Researcher: The target is the capsid protein of Circular genetic element sp., possibly a single domain of it.

Target sequence: MTKGVSVTSSIITISGQTTELVPGTMEQEQVPLSLDILNREVLLIYAIDMNVQNPDALAGTNTFTEASLSSTSRTTLGRISDTNVMGFASKAIRAGGFVDGGVGFMEVSPETPTANSLDYIGIVSTNDFFVQVQGFQNVGVKQVDWRIWCARAKVTADIYAALVQGETLSA

Starting nanobody sequence: EVQLVESGGGQVETGGSLRLSCQASGSVSLITKMAWFRQRPGKEREFVATINLLTDETTYGSSVKGRFTISRDNAKSTVYLQMNSLKPEDTAVYYCYAKTRRSESWGQGTQVTVSS

The two are predicted to dock like this:
Amino acid sequence: MTKGVSVTSSIITISGQTTELVPGTMEQEQVPLSLDILNREVLLIYAIDMNVQNPDALAGTNTFTEASLSSTSRTTLGRISDTNVMGFASKAIRAGGFVDGGVGFMEVSPETPTANSLDYIGIVSTNDFFVQVQGFQNVGVKQVDWRIWCARAKVTADIYAALVQGETLSA
Amino acid sequence: EVQLVESGGGQVETGGSLRLSCQASGSVSLITKMAWFRQRPGKEREFVATINLLTDETTYGSSVKGRFTISRDNAKSTVYLQMNSLKPEDTAVYYCYAKTRRSESWGQGTQVTVSS
Repeated sequence: MTKGVSVTSSIITISGQTTELVPGTMEQEQVPLSLDILNREVLLIYAIDMNVQNPDALAGTNTFTEASLSSTSRTTLGRISDTNVMGFASKAIRAGGFVDGGVGFMEVSPETPTANSLDYIGIVSTNDFFVQVQGFQNVGVKQVDWRIWCARAKVTADIYAALVQGETLSA
Repeated sequence: EVQLVESGGGQVETGGSLRLSCQASGSVSLITKMAWFRQRPGKEREFVATINLLTDETTYGSSVKGRFTISRDNAKSTVYLQMNSLKPEDTAVYYCYAKTRRSESWGQGTQVTVSS
């Protein structure tokens, strides 16, 4: 379907978990890949699932656990508006400002395309991708469990050059 | 699965130095990050230093930055923590930590005692 992209493997999964070392400080995990760079091999990502750990339930405090998945390294937690971010998840417990009980719960998960395995949502042209996790206002460290559905592909030289240039500029 | 064994702890006077070692065994090729944590008496375990084994990038806790150095042995699956200018506040059990993509491993800990 997509010109200049030729899928060369079946769909496989890659999974893991990423955990803060210091509460509230973003932690990043580098996930190495074994792509054949000389033959313009890339990884197509079809779906991303990210299960962030529940934030602490602390009266008078808004707490979050957030995570992002990116094609290149980051110094801050990613947002979907960032060009190198392919997935984002968040859970929040909002207890700040409540006097008579009751709390707000919010959850954001990565969207999965309704069109199935033929449409990818991200491309990785380097030998790695990255997962970030960060909690906010929690007492302890927080983690994210994650999984991607992906396949290997070869791309034409012009597409490959554009992907490499884009990742260099977005770092 | 990864096993970690710390060594090099002991007693040292204020201003002195110690070097801790952490030997990893088992699935060591899967380790992407190693770190040192410590637990001071009556306190929670806290982050000390980490090294990314893929890039050699290091990061330090604020209370030890400039005094402690994390490093690794290219020939062995061993990580070191060089502790200089030691203070009584550095007295703690020091734990080695290793991360693979799917798991975390902790060592048994080694005691460091800094006397006045």

Modeller: Every structure and binding outcome discussed here is computed, not measured.

Researcher: Numbering each chain sequentially, what does Arg101→Lys do in the nanobody's CDR3?

Modeller: The predicted effect is strongly negative. Arg101 lies against the target's Ile14, Ser15, Val31 and Trp146, hydrogen bonds to the backbone of Ser15, and pairs backbone to backbone with Gln17. With lysine, the nanobody has no reliable placement. The charge is the same, so what matters is probably arginine's flat guanidinium group, which can both pack and donate several hydrogen bonds.

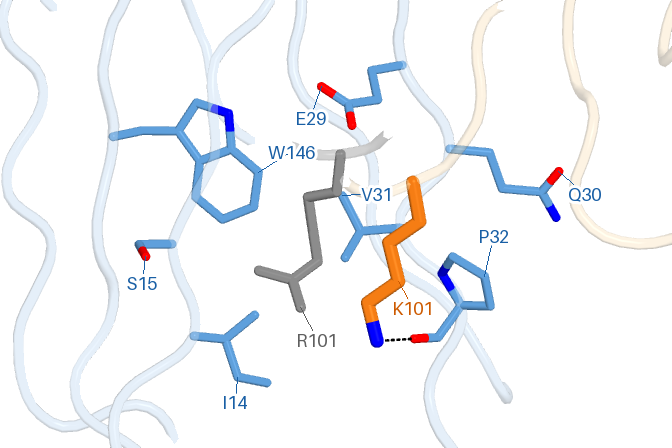
Arg101→Lys, with the old side chain in gray, the new one in orange and target residues, including Ile14, Ser15, Val31 and Trp146, in blue. In every panel, a dashed line is a polar contact in that particular model; the discussion ignores those that don't recur across predictions.

Researcher: What about Tyr97→His + Arg101→Leu, both in CDR3?

Modeller: This pair also has a large negative predicted effect. Tyr97 normally rests on the target's Leu21, and histidine is smaller and more polar. Leucine at 101 is hydrophobic but cannot make side-chain hydrogen bonds. The complex becomes uncertain, and either replacement could be responsible.

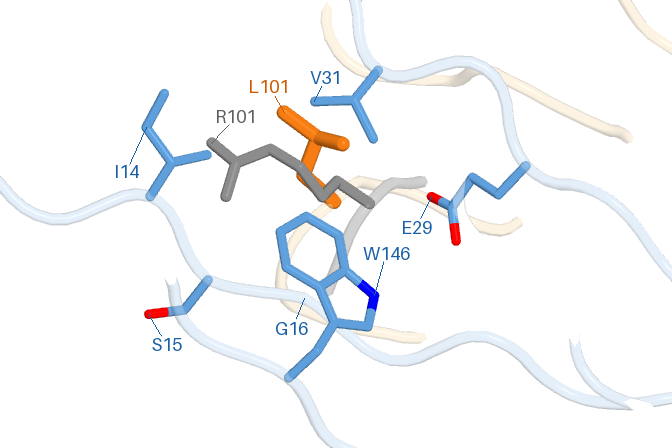
Arg101→Leu, with target residues including Ile14, Ser15, Val31 and Trp146.

Researcher: How does Glu104→Ala fare, further along CDR3?

Modeller: The predicted effect is positive, and this design becomes the parent, the one later replacements build on. Glu104 hydrogen bonds to the target's Thr19, whereas alanine makes no lasting contact, so the contacts don't explain the gain. Possibly that bond does not repay the cost of drawing a carboxylate away from water.

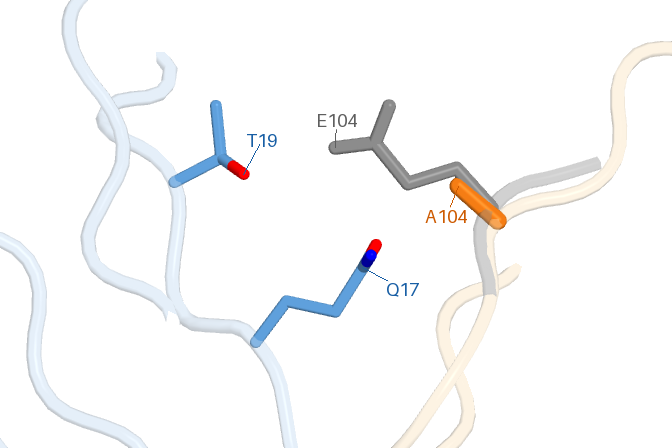
Glu104→Ala, with the target's Gln17 and Thr19.

Researcher: And its neighbour, Ser103→Gln?

Modeller: The predicted effect is neutral, so the parent stays. Serine only grazes the target's Gln17, and the longer glutamine does no more. The nanobody's Lys99 picks up some packing against Gln17, without an evident benefit.

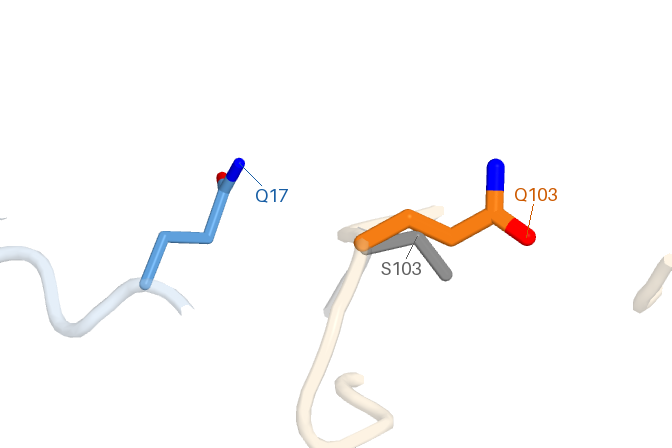
Ser103→Gln, with the target's Gln17.

Researcher: What comes of Val28→Thr in CDR1?

Modeller: Essentially no change is predicted, and valine is kept. Neither residue has a persistent contact with the target, which may be why exchanging a methyl group for a hydroxyl makes so little difference.

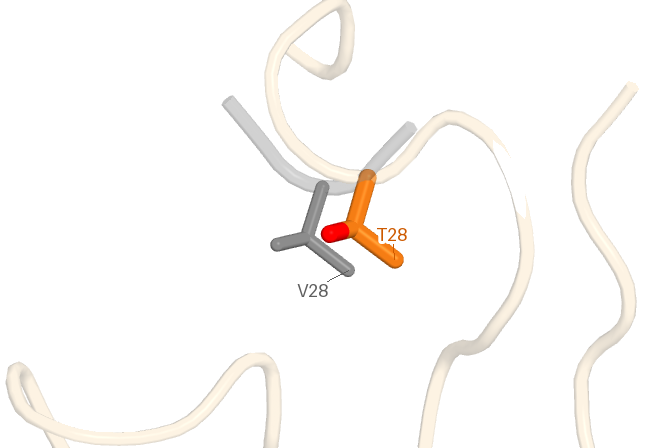
Val28→Thr, with no target residue near enough to be drawn.

Researcher: The next step is Thr32→Ala + Leu54→Phe, in CDR1 and CDR2.

Modeller: Together they have a strongly negative predicted effect. Thr32 brushes the target's Glu29, and alanine loses that touch. Leu54 sits against the target's Gln30 and Pro32, while phenylalanine only skims Gln30. Lys99 again gains packing on Gln17, but that doesn't compensate. A rigid ring may fit this spot less well than branched leucine, though the two replacements can't be separated.

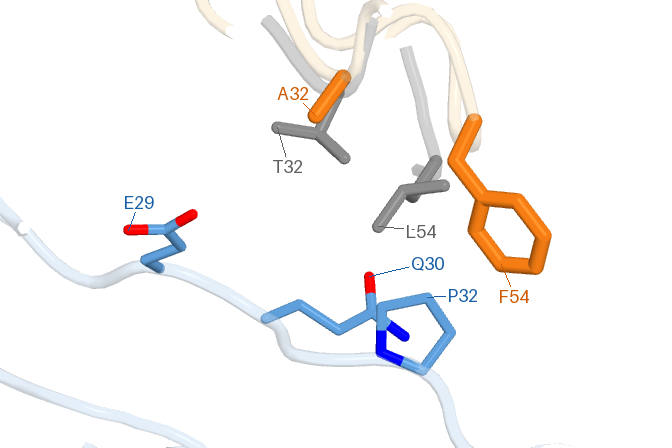
Leu54→Phe + Thr32→Ala, with the target's Glu29, Gln30 and Pro32.

Researcher: Back in CDR3, what does Arg102→Pro do?

Modeller: Its predicted effect is negative by a wide margin. Arg102 makes only glancing contact with the target's Ser15, Gly16 and Gln17, yet with proline no dependable complex emerges. Proline restricts the backbone and lacks an amide hydrogen, so it may distort the loop just where Arg101 pairs with the target's strand.

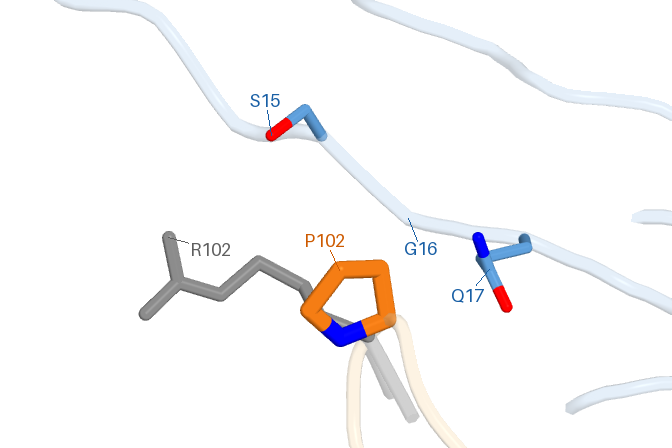
Arg102→Pro, laid onto the parent's pose, with the target's Ser15, Gly16 and Gln17.

Researcher: What happens with Tyr97→Phe alone?

Modeller: The predicted effect is large and negative, and the binding arrangement is left in doubt. Phenylalanine keeps the ring that meets the target's Leu21 and removes only the hydroxyl, so that packing doesn't account for the result. The hydroxyl may help organize the nanobody's own binding face.

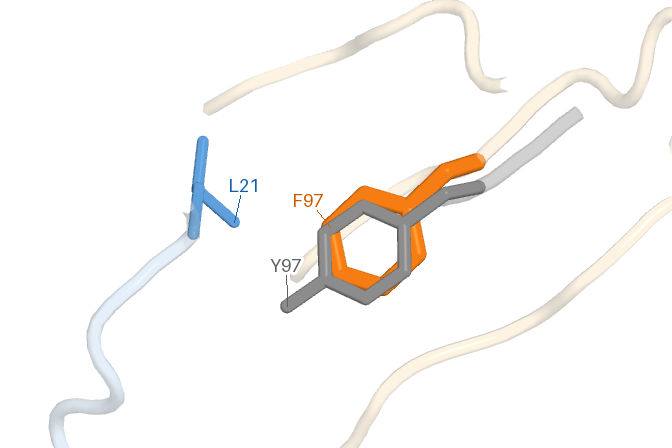
Tyr97→Phe, with the target's Leu21.

Researcher: And Lys99→Tyr + Arg102→Leu, both in CDR3?

Modeller: Here the predicted effect is sharply negative, with no trustworthy docking. In the parent, Lys99 links two target strands, hydrogen bonding to the backbone of Gln17 and forming a salt bridge with Glu29. Tyrosine cannot make that salt bridge, and leucine puts a nonpolar group near the target's Ser15 and Gln17. Either could do the damage.

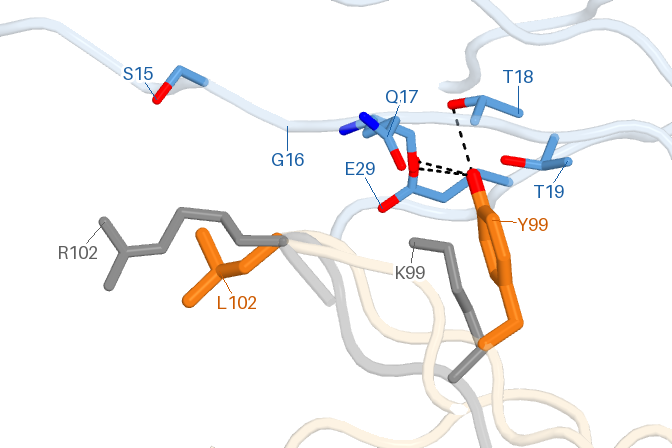
Lys99→Tyr + Arg102→Leu, with target residues including Ser15, Gln17 and Glu29.

Researcher: What about removing a side chain altogether, with Arg101→Gly?

Modeller: That has a strongly negative predicted effect, and the nanobody finds no convincing position. Glycine could in principle still pair with the backbone of the target's Gln17, but it has nothing to lay against Ile14, Ser15 and Trp146, and it loosens the loop. Taken with lysine and leucine, this suggests the site needs arginine's combination of reach, shape and hydrogen bonding.

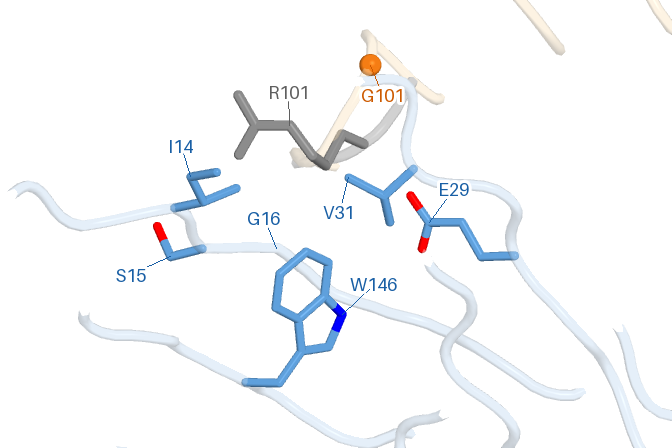
Arg101→Gly, with target residues including Ile14, Ser15 and Trp146.

Researcher: How does Thr32→Lys do in CDR1?

Modeller: The predicted effect is heavily negative. Threonine lightly touches the target's Glu29, so a salt bridge might seem within reach, but the complex becomes unreliable instead. Glu29 already pairs with the nanobody's Lys99, and another long, positive side chain may crowd that pair.

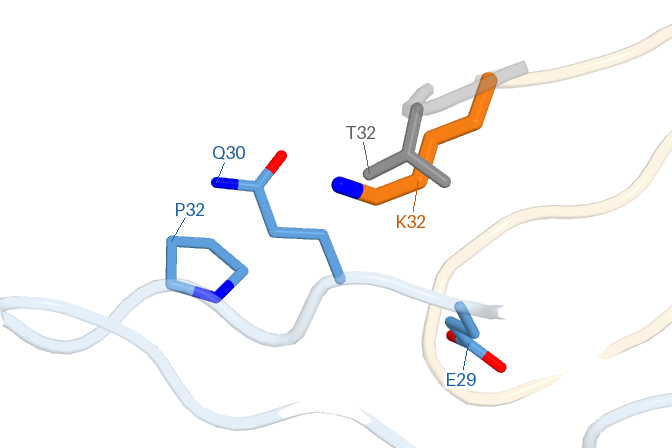
Thr32→Lys, with the target's Glu29, Gln30 and Pro32.

Researcher: What of Thr50→Leu + Leu54→Trp in CDR2?

Modeller: A large negative effect is predicted, with no settled binding mode. Thr50 packs against the target's Leu21, and Leu54 against Gln30 and Pro32. Both replacements add bulk where the surfaces already meet, so they may overfill the space. That would agree with phenylalanine at 54, although neither aromatic residue appears on its own.

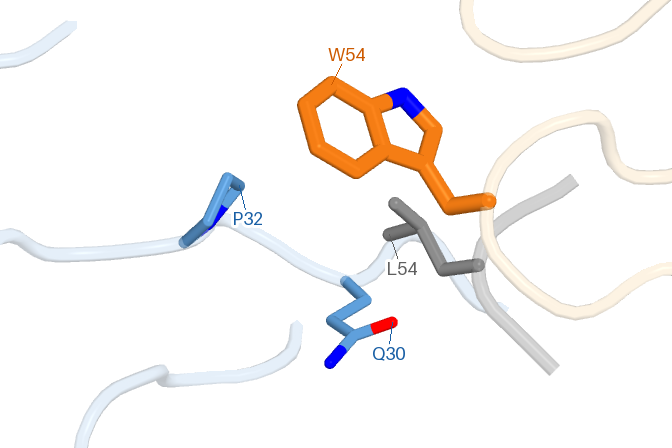
Leu54→Trp, with the target's Gln30 and Pro32.

Researcher: Then comes Thr32→Asn + Arg102→Gln, in CDR1 and CDR3.

Modeller: The predicted effect is positive, and both replacements enter the parent. Two faint contacts become hydrogen bonds: Asn32 bonds to the target's Glu29, while Gln102 bonds to Ser15 and makes a backbone hydrogen bond with Gln17. Lys99 also packs against Gln17. Neutral amides can donate and accept hydrogen bonds without adding charge, which plausibly suits these polar strands, but neither replacement can be credited alone.

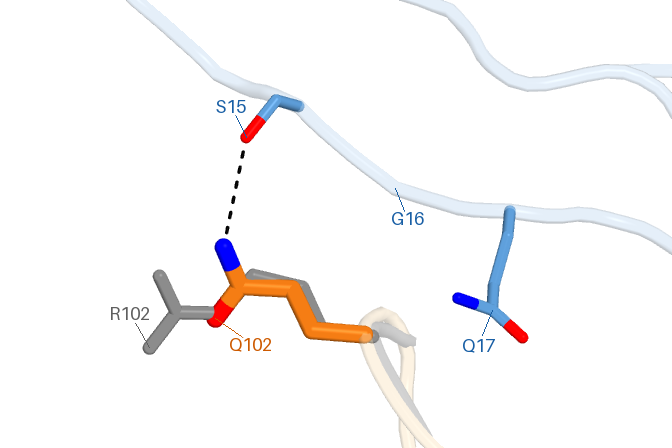
Arg102→Gln, with the target's Ser15, Gly16 and Gln17.

Researcher: What does Thr100→Trp do in CDR3?

Modeller: It has a strongly negative predicted effect, so threonine stays. Thr100 makes only marginal contact with the target's Glu29, yet tryptophan leaves the complex poorly defined. Lying between Lys99 and Arg101, such a large ring might disturb the loop that presents them.

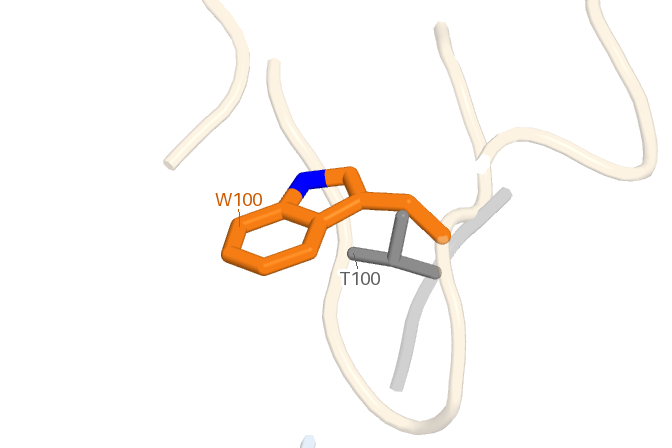
Thr100→Trp, with no target residue near enough to be drawn.

Researcher: And Thr55→Asn in CDR2?

Modeller: The effect is predicted to be positive, and the replacement is kept. Like threonine, asparagine only brushes the target's Gln30. The differences lie elsewhere in the nanobody: Asn52 gains a hydrogen bond to Gln30, while Asn32 loses its bond to Glu29. The benefit may be indirect, through a small adjustment of CDR2.

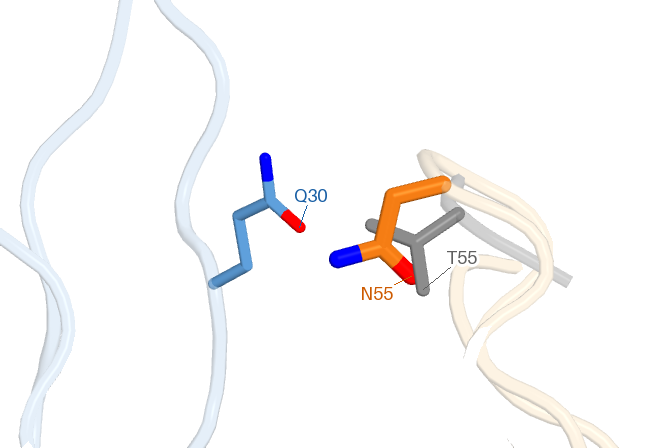
Thr55→Asn, with the target's Gln30.

Researcher: Which design is best overall?

Modeller: The one carrying Thr32→Asn + Thr55→Asn + Arg102→Gln + Glu104→Ala. Relative to the start, the predicted effect is strongly positive, and the interface is modelled with confidence.

Final sequence: EVQLVESGGGQVETGGSLRLSCQASGSVSLINKMAWFRQRPGKEREFVATINLLNDETTYGSSVKGRFTISRDNAKSTVYLQMNSLKPEDTAVYYCYAKTRQSASWGQGTQVTVSS

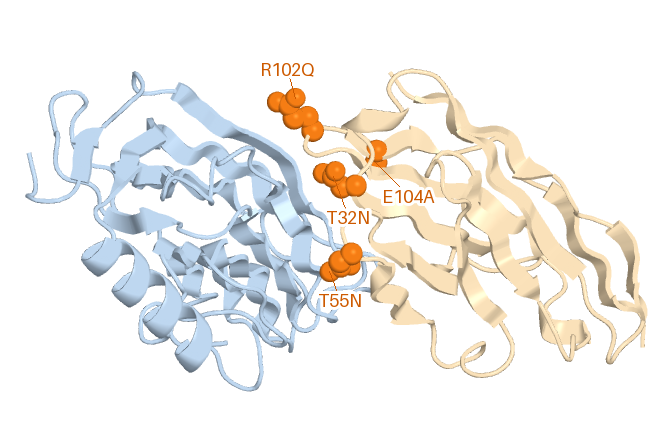
The whole final complex, with the target in pale blue, the nanobody in pale orange and the side chains that differ from the start as orange spheres.

Researcher: So what does this target want from a binder?

Modeller: The predictions favor a CDR3 that runs along the target's strand from Ile14 to Gln17. That means arginine at 101, packing on Ile14, Ser15 and Trp146 and bonding to the strand's backbone, with lysine at 99 linking Gln17 to Glu29 and glutamine at 102 bonding to Ser15 and Gln17.

On the target's other contacted strand, the nanobody's Lys33 forms a salt bridge with Glu27 and bonds to the backbone of Gln28, Asn52 bonds to Gln30, and Leu54 covers Gln30 and Pro32. The target's loop residue Leu21 is cradled by Thr50, Tyr97 and the framework's Phe37 and Phe47, with Phe47 also reaching Val22. Several of these nanobody positions are never varied, so their role is inferred from contacts alone.

At the edges, the predictions favor small or neutral polar residues, with asparagine at 32 and 55 and alanine at 104. They disfavor even conservative replacements of Arg101 or Tyr97, as well as proline at 102, lysine at 32, tryptophan at 100 and, less certainly, extra bulk at 50 and 54.